Reshaping an antibody interface against a GIY-YIG domain-containing protein

The starting design is an antibody Fv whose VH loops lie across strands, loops and a helix of the target, a GIY-YIG domain-containing protein, while its VL loops gather near that helix's beginning. All structures and binding effects here come from computation rather than measurement.

Target: MSNLPFRPYTSVSPPTILWHGQSGVRYPFELWPIGTVFRDHPGVYIFCKPAANGNWDAVYIGETKSFQSRLTDGLAQHHQWVSIVHCGASHLCVMHVPGGLTLRERIETDLRRHIKTPCNLQ

Starting design: VH: QVQLQESGPGLVKPSETLSLTCTVSGGSIDYSILSWVRQPPGKGLEWIGYILSSGFTDYNPSLKSRLTISVDMSKSQFSLTLSSATAADTAVYYCARMELDEDGEESVYWGQGTLVTVSS VL: DIVMTQSPLSLPVTPGEPASISCRSSQSLLDSDGDNDLAWYLQKPGQSPQLLIYLGSNRASGVPDRFSGSGSGTDFTLKISRVEAEDVGVYYCMQYFDLQYTFGQGTRLEIK

Predicted complex (target, then binder):
Amino acid sequence: MSNLPFRPYTSVSPPTILWHGQSGVRYPFELWPIGTVFRDHPGVYIFCKPAANGNWDAVYIGETKSFQSRLTDGLAQHHQWVSIVHCGASHLCVMHVPGGLTLRERIETDLRRHIKTPCNLQ
Amino acid sequence: QVQLQESGPGLVKPSETLSLTCTVSGGSIDYSILSWVRQPPGKGLEWIGYILSSGFTDYNPSLKSRLTISVDMSKSQFSLTLSSATAADTAVYYCARMELDEDGEESVYWGQGTLVTVSS
Amino acid sequence: DIVMTQSPLSLPVTPGEPASISCRSSQSLLDSDGDNDLAWYLQKPGQSPQLLIYLGSNRASGVPDRFSGSGSGTDFTLKISRVEAEDVGVYYCMQYFDLQYTFGQGTRLEIK
């Protein structure tokens, strides 16, 4: 069984979506439906919805020390959950990031500065 | 088993470019922090910089003006170049890979290190 | 730059006795997640470094229970409850609170 750190407990390989930061870095995210059971991994996440032409619109960009805690077990307690649902998010993009909070925050900021999320206050 | 191996010239002339490559085997380098660390003979560890598979980098400020770290995902390699080498750059150079295991716990894998001597 | 200062720089220890190594940072390493972004490494003679502790107190996989990390903010301690011969080497703290990581100067642990 392939052991990919931020994959759900299934063996299915999700699509990869590249999200661009203000720095010009292209970050590879795995795309999963909301409701996916995530492992206890730190990283950056993007709630998103389908857009025209087969692309994706970002709804909310965040970071967490635990995808499992934030996006599985604590999903309904997410501080922006009402806004995320109201804006029609159907999916999560996740990218795990080792090495602690500061790197996650730098990546989150790089993404937030480039990617517009008109449905929430970022 | 994940393994890292440094390769490159062990002797570099002053003012020339120091170049090293780290080859990673036994696992994917996706979503890892790929680092270079050096140790002058008889001295402590000094962080040089790192790169993520996405191309995100950060560098030691004292080296930044001379330093480039790059990654080649197709070869599972990442590389270091340090221009305008001086005797102060003589050190054992280590590559390292920080990753997360299935339970989200941190692991760090190190190469064996390679001595680079900058000598006129 | 965040400066990491270790003490003592040399630590002779009798086998079976406890050991304690201090690491101080020039600024707080406590992040907004409530974690301390500090690691401890051991470099045994002739070997590459190995991770012992991450996030201030979490033991890396395969690290014996006799190693523990504690402290918060600017003051950190690595403890070895009963030193064994295999524990000889140089211990480094490293901060990763800042993206420009820095090491302490190292503490050489030796058997008396």

Numbering runs sequentially along each chain. Binder residues are marked VH or VL, and unmarked residues belong to the target. VH Leu100 rests against Pro42, His96 and Pro98, while VH Ile33, VH Leu52, VH Phe56 and VL Leu99 surround Leu103. Salt bridges join VL Asp33 to Arg104 and VL Asp35 to Lys65.

Problem: Sort the combination of VL Phe97 to Thr, VL Asp98 to Leu and VL Leu99 to Trp into one of three bins: stronger binder, weaker binder, or no change.

Solution: A far weaker binder, by prediction. The original loop hydrogen-bonds to Thr102 and sets VL Leu99 against Thr102, Leu103 and Arg106. Tryptophan might crowd this helix, but the variant cannot be placed reliably, and no single substitution can be blamed. The starting design remains the running best.

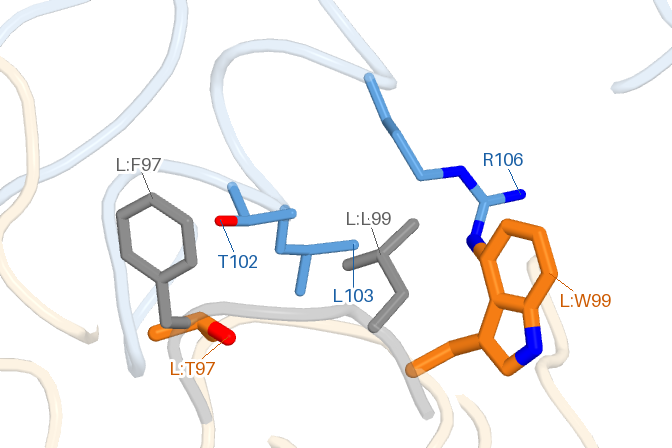
VL Leu99 to Trp and VL Phe97 to Thr near Thr102, Leu103 and Arg106, with old side chains gray, new ones orange and target residues blue. The close-ups each come from a single predicted structure, whose polar contacts are dashed; only those that persist from model to model count as bonds in the text.

Problem: Would the VL Phe97 to Lys variant bind more weakly than the running best, or more strongly?

Solution: More strongly, the prediction says, and lysine is carried forward. The backbone hydrogen bond to Thr102 persists. Elsewhere, VH Gly104 gains a backbone hydrogen bond to His41 and VH Tyr31 leaves Phe6. Lysine may suit solvent exposure better than phenylalanine, though its own contact does not explain the gain.

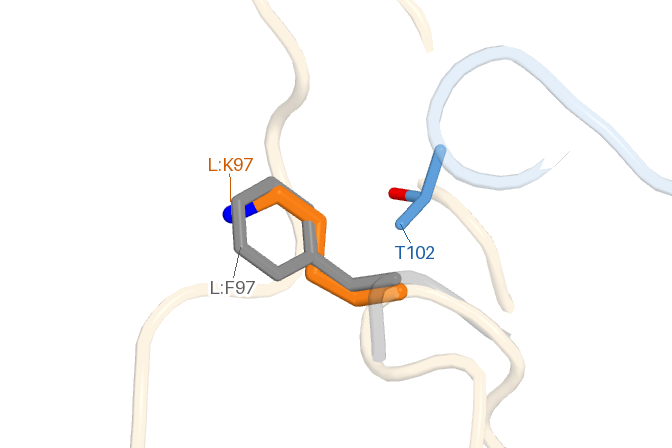
VL Phe97 to Lys beside Thr102.

Problem: Does the VH Leu100 to Tyr variant enhance binding to the target?

Solution: No, it reduces predicted binding. Tyrosine keeps leucine's contacts with Pro42 and Pro98 but loses His96. VH Glu102 and VH Gly104 also lose their backbone hydrogen bonds to His41, although VH Tyr31 gains a hydrogen bond to Glu30. The larger ring may unseat its loop.

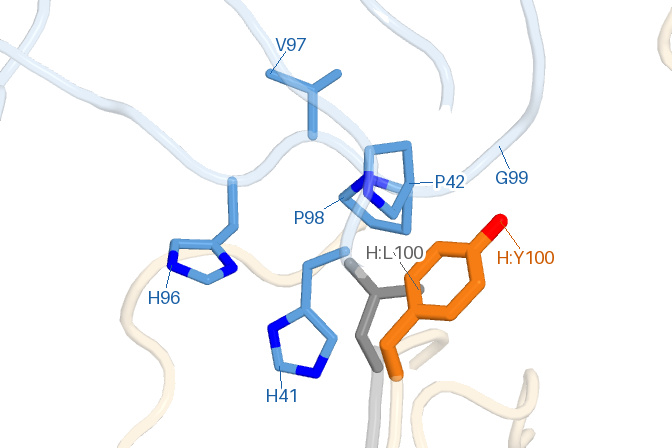
VH Leu100 to Tyr among His41, Pro42, His96 and Pro98.

Problem: Sort VH Ile33 to Leu: stronger binder, weaker binder, or no change?

Solution: A weaker binder, as modelled. Isoleucine sits against Pro98 and Leu103, whereas leucine only grazes them and Gly99. Moving the side chain's branch point apparently loosens this nonpolar fit.

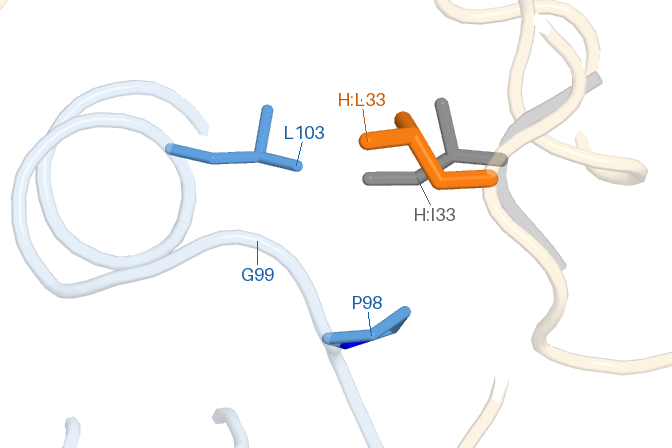
VH Ile33 to Leu near Pro98, Gly99 and Leu103.

Problem: Would a variant combining VH Ile33 to Leu, VH Ser54 to Ala and VH Asp58 to Glu bind more weakly or more strongly?

Solution: Stronger binding is predicted, and all three are kept. Where aspartate hardly reached Arg106, the longer VH Glu58 forms a salt bridge. VH Ala54 meets Tyr27 as serine did, VH Leu33 again fits loosely, and VH Leu52 leaves Leu103. Since VH Leu33 alone was unfavorable, the salt bridge is a plausible source of the gain, but no variant isolates it.

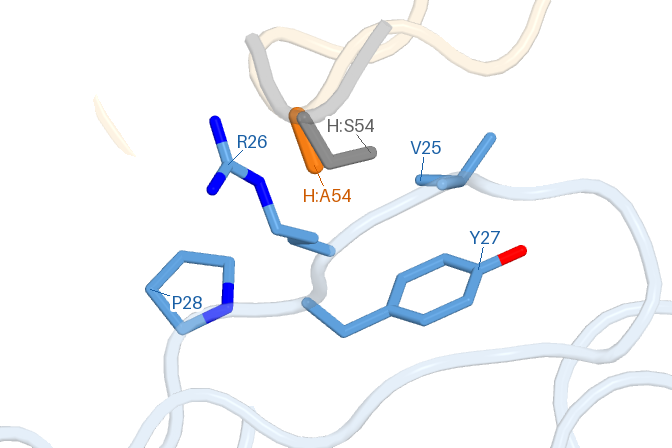
VH Ser54 to Ala beside Val25, Arg26, Tyr27 and Pro28.

Problem: Does combining VL Asp31 to Phe, VL Asp33 to Ile and VL Asp37 to Ser enhance binding?

Solution: No, predicted binding falls sharply, and no dependable bound arrangement emerges. Previously, VL Asp31 and VL Asp33 touched Leu101, the latter also pairing with Arg104, while VL Asp37 had no lasting contact. Stripping negative charge from a loop facing Lys65 and Arg104 probably hurts, though the substitutions cannot be separated.

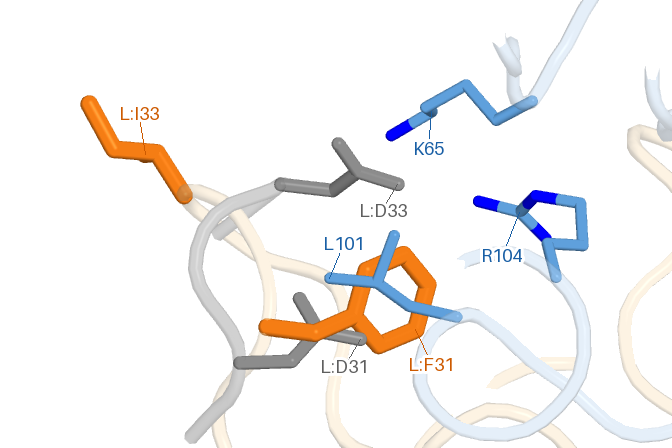
VL Asp33 to Ile and VL Asp31 to Phe, overlaid on the earlier pose near Lys65, Leu101 and Arg104.

Problem: Which bin fits VH Ser107 to Thr: stronger binder, weaker binder, or no change?

Solution: Essentially no computed change, so serine stays. Neither small hydroxyl side chain engages the target steadily, although VH Leu33 now settles against Leu103.

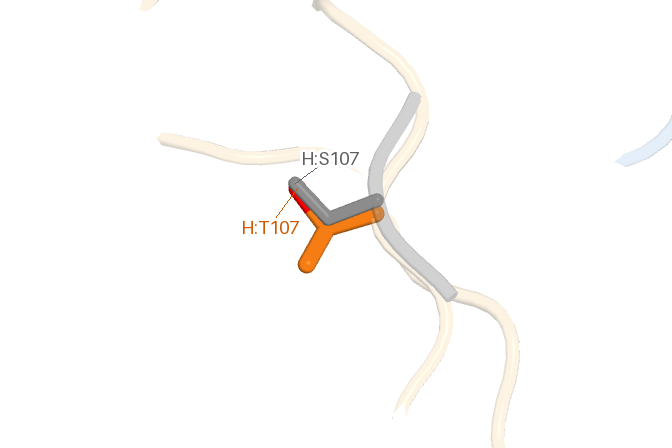
VH Ser107 to Thr, with no target residue close enough to draw.

Problem: Would the VL Leu99 to Tyr variant bind more weakly or more strongly?

Solution: Probably neither; the predictions are roughly equal, and leucine stays. Tyrosine retains Thr102 and Arg106 but gives up Leu103. VH Leu33 and VH Tyr50 pick up Leu103 and VH Leu52 reaches Ile107, perhaps compensating.

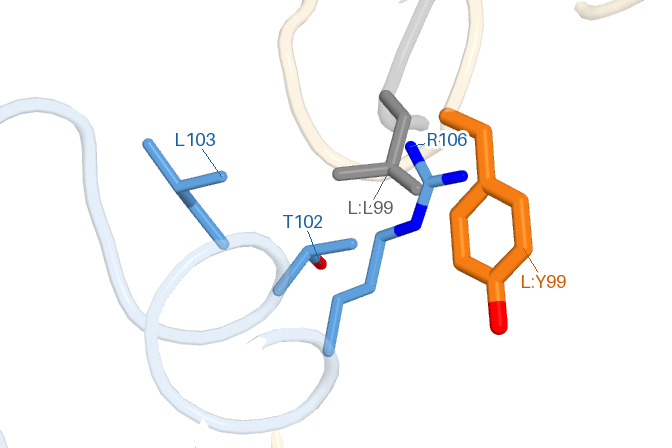
VL Leu99 to Tyr near Thr102, Leu103 and Arg106.

Problem: Does the VH Glu102 to Tyr variant enhance binding?

Solution: No, modelled binding is about the same, and glutamate stays. Tyrosine trades a backbone hydrogen bond to His41 for packing against His41, Pro42 and His96, plus a hydrogen bond to His96. VH Asp101 gains contacts too, but VH Met98 and VH Leu100 both release Pro98, so gains and losses may cancel.

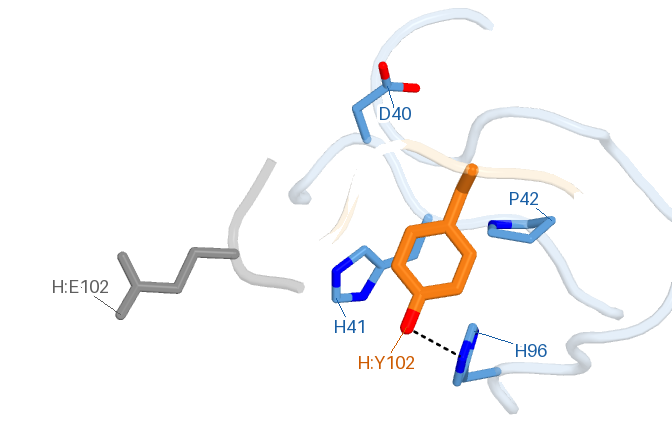
VH Glu102 to Tyr near His41, Pro42 and His96, with the old binder overlaid on the new pose.

Problem: Sort VL Asp33 to Glu: stronger binder, weaker binder, or no change?

Solution: No real change is predicted, and aspartate stays. Both acids touch Lys65 and Leu101, pair with Arg104 and lie near the like-charged Glu63. Extra length seems to leave attraction and repulsion balanced as before.

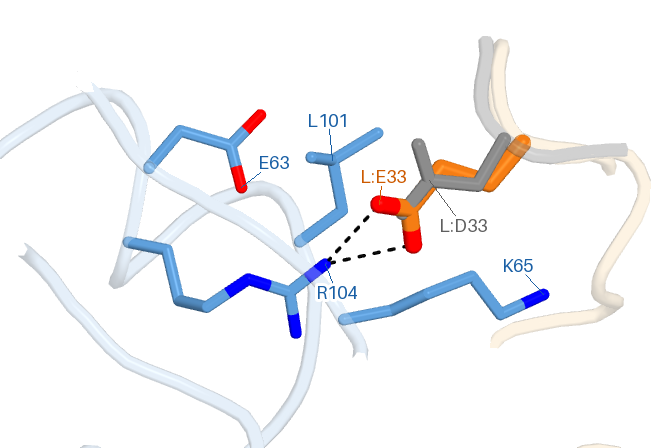
VL Asp33 to Glu among Glu63, Lys65, Leu101 and Arg104.

Problem: Would the VH Gly55 to Val variant bind more weakly or more strongly?

Solution: About equally, by computation, so glycine stays. Glycine merely brushes Val25, whereas valine rests on Val25 and Pro28. VH Tyr31 and VH Leu52 also add contacts. However, VH Ala54 leaves Tyr27, and VH Glu102 and VH Gly104 lose their backbone bonds to His41, possibly offsetting the new packing.

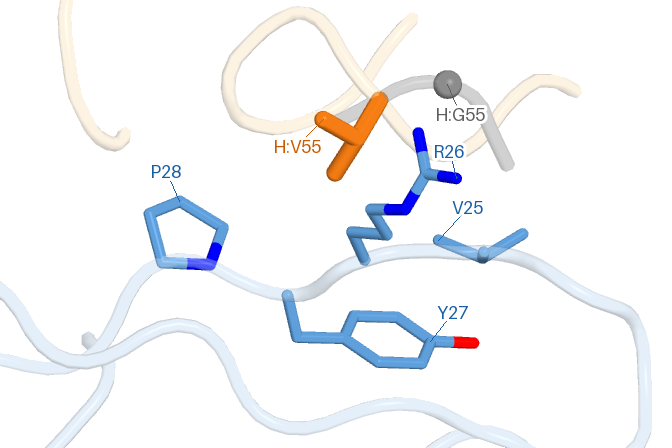
VH Gly55 to Val beside Val25, Arg26, Tyr27 and Pro28.

Problem: Does the VH Phe56 to Leu variant enhance binding?

Solution: Yes, it enhances predicted binding and becomes the running best. Leucine keeps Arg106 and exchanges Leu103 for Val25. VL Leu99 also leaves Leu103, but VH Leu33 and VH Tyr50 close onto it, and VH Tyr50 hydrogen-bonds to Arg106. The smaller side chain plausibly lets its neighbors settle against the helix.

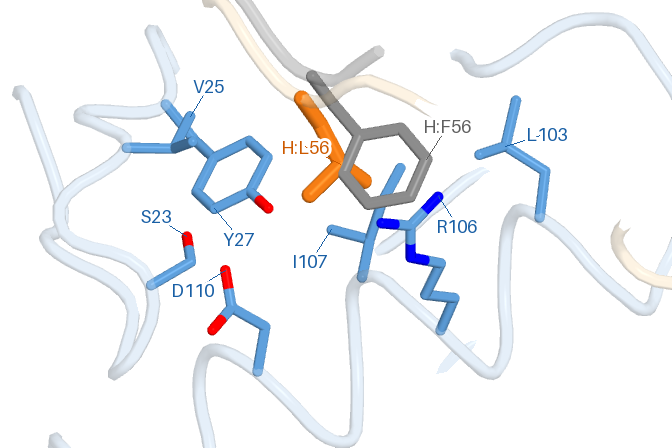
VH Phe56 to Leu near Val25, Tyr27, Leu103, Arg106 and Ile107.

Problem: Which bin fits VL Tyr101 to Leu: stronger binder, weaker binder, or no change?

Solution: No appreciable change is expected, and tyrosine stays. Its ring only skims Gly99, and leucine makes no persistent contact, suggesting a peripheral position. The bond from VH Tyr50 to Arg106 disappears without evident cost.

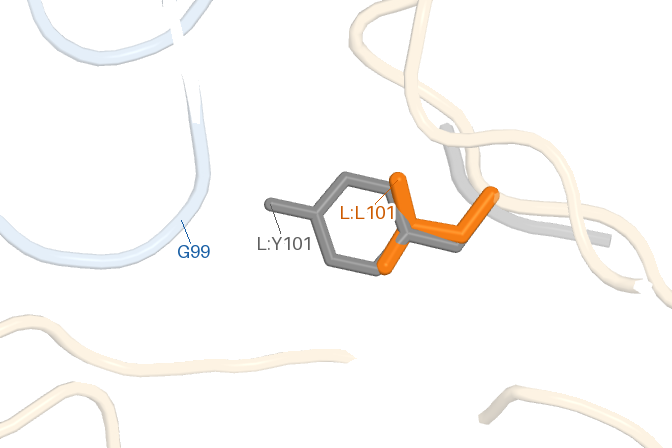
VL Tyr101 to Leu near Gly99.

Problem: Would the VH Gly104 to Ile variant bind more weakly or more strongly?

Solution: More weakly, according to the prediction. Isoleucine leans on His41 in place of glycine's backbone hydrogen bond. The binder shifts, gaining some packing while VH Leu33, VH Tyr50 and VH Leu52 lose contacts with Leu103, Arg106 and Tyr27, respectively. A bulky, branched residue may prevent a loop shape that glycine allows.

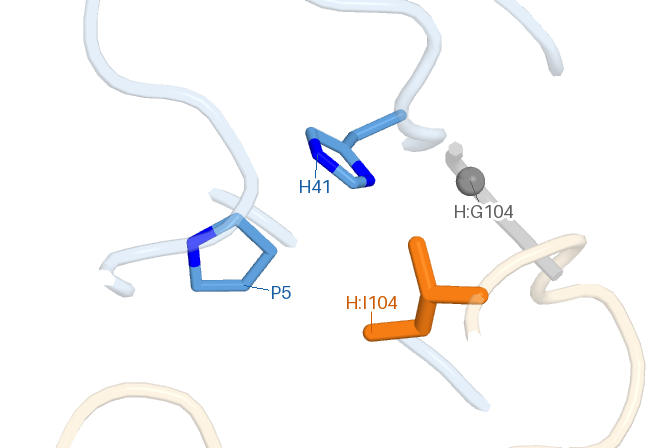
VH Gly104 to Ile near Pro5 and His41, with the old binder overlaid on the new pose.

Problem: Does the VL Asp98 to Ser variant enhance binding?

Solution: No, computed binding is practically unaltered, so aspartate stays. Either residue scarcely reaches Thr102, suggesting that this charge matters little. Arg106 loses its hydrogen bond with VH Tyr50 and its packing with VH Glu58, with no clear penalty.

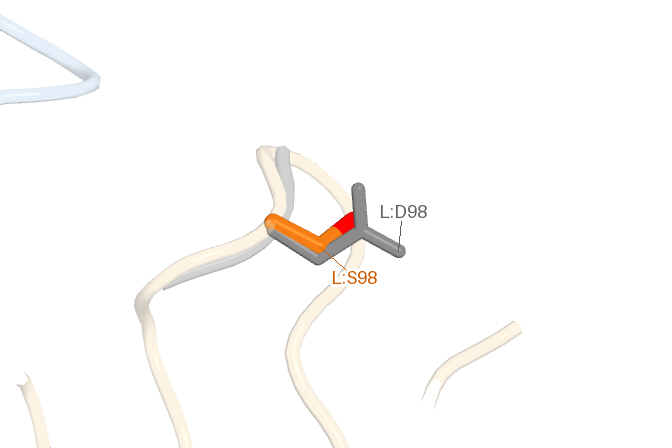
VL Asp98 to Ser, with no target residue near enough to show.

Problem: Sort VH Leu100 to Tyr, now made on the current running best: stronger binder, weaker binder, or no change?

Solution: A weaker binder is predicted again. Tyrosine keeps Pro42 and Pro98 and adds His41, but surrenders His96 and Val97. Contacts along the helix rearrange, and VH Leu52 leaves Tyr27. Losing His96 in both backgrounds suggests that leucine's shape fits this patch better.

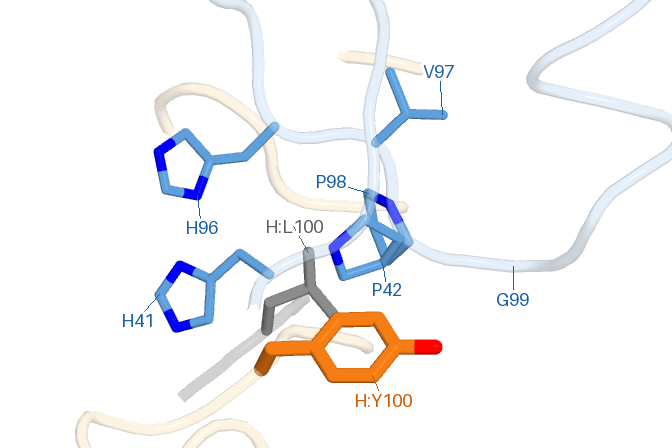
VH Leu100 to Tyr among His41, Pro42, His96, Val97 and Pro98.

Problem: Would a variant combining VH Glu102 to Gln, VH Asp103 to Glu and VH Gly104 to Ser bind more weakly or more strongly?

Solution: Weaker binding is expected. This stretch loses its backbone hydrogen bonds to Arg39 and His41 and its salt bridge with Arg39. The binder shifts, and of the three only VH Gln102 still grazes His41. These chemically modest substitutions probably alter the loop's shape, though their separate effects are unknown.

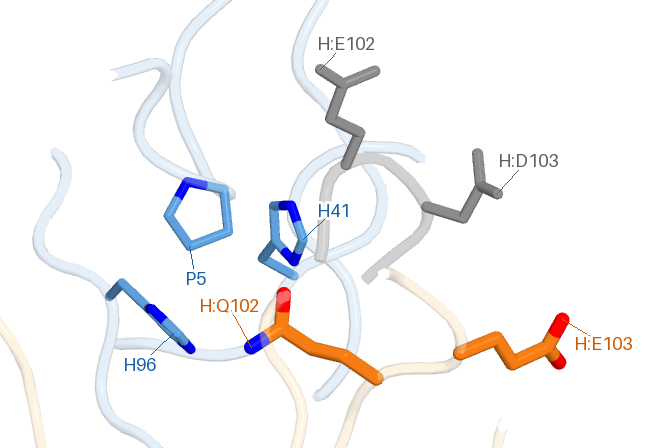
VH Glu102 to Gln and VH Asp103 to Glu near Pro5, His41 and His96, with the old binder overlaid on the new pose.

The overall best design carries VL Phe97 to Lys, VH Ile33 to Leu, VH Ser54 to Ala, VH Asp58 to Glu and VH Phe56 to Leu. It is predicted to bind far better than the start, with a confidently modelled interface.

Final design: VH: QVQLQESGPGLVKPSETLSLTCTVSGGSIDYSLLSWVRQPPGKGLEWIGYILSAGLTEYNPSLKSRLTISVDMSKSQFSLTLSSATAADTAVYYCARMELDEDGEESVYWGQGTLVTVSS VL: DIVMTQSPLSLPVTPGEPASISCRSSQSLLDSDGDNDLAWYLQKPGQSPQLLIYLGSNRASGVPDRFSGSGSGTDFTLKISRVEAEDVGVYYCMQYKDLQYTFGQGTRLEIK

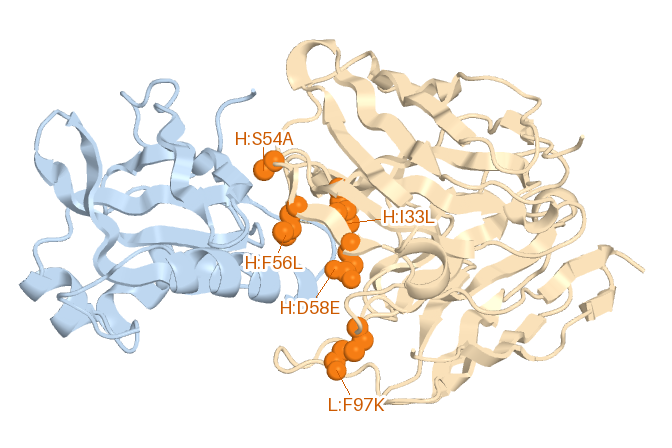
The final complex, with the target pale blue, the binder pale orange and side chains that differ from the start as orange spheres.

Against this target, the predictions favor moderately sized nonpolar side chains at two sites: VH Leu100 against Pro42 and His96 through Pro98, and VH Leu56 between Val25 and Arg106. Leucine outperforms the aromatic alternative at each. VH Leu33 and VH Tyr50 cover Leu103, although VH Leu33 was unfavorable when introduced alone. Beside Thr102, where the contact is a backbone bond, VL Lys97 is preferred to phenylalanine.

The favored design also meets the target's positive charges with acids: VH Glu58 at Arg106, VH Asp103 at Arg39, VL Asp35 at Lys65, and VL Asp33, or equally glutamate, at Arg104. Its backbone from VH Asp101 to VH Gly104 hydrogen-bonds to Arg39 and His41. The predictions argue against replacing VH Gly104 with a bulky residue, removing the first VL loop's acids together, or rebuilding several adjacent contact residues at once. Added packing brings no predicted benefit in these variants when it costs the backbone bonds to His41.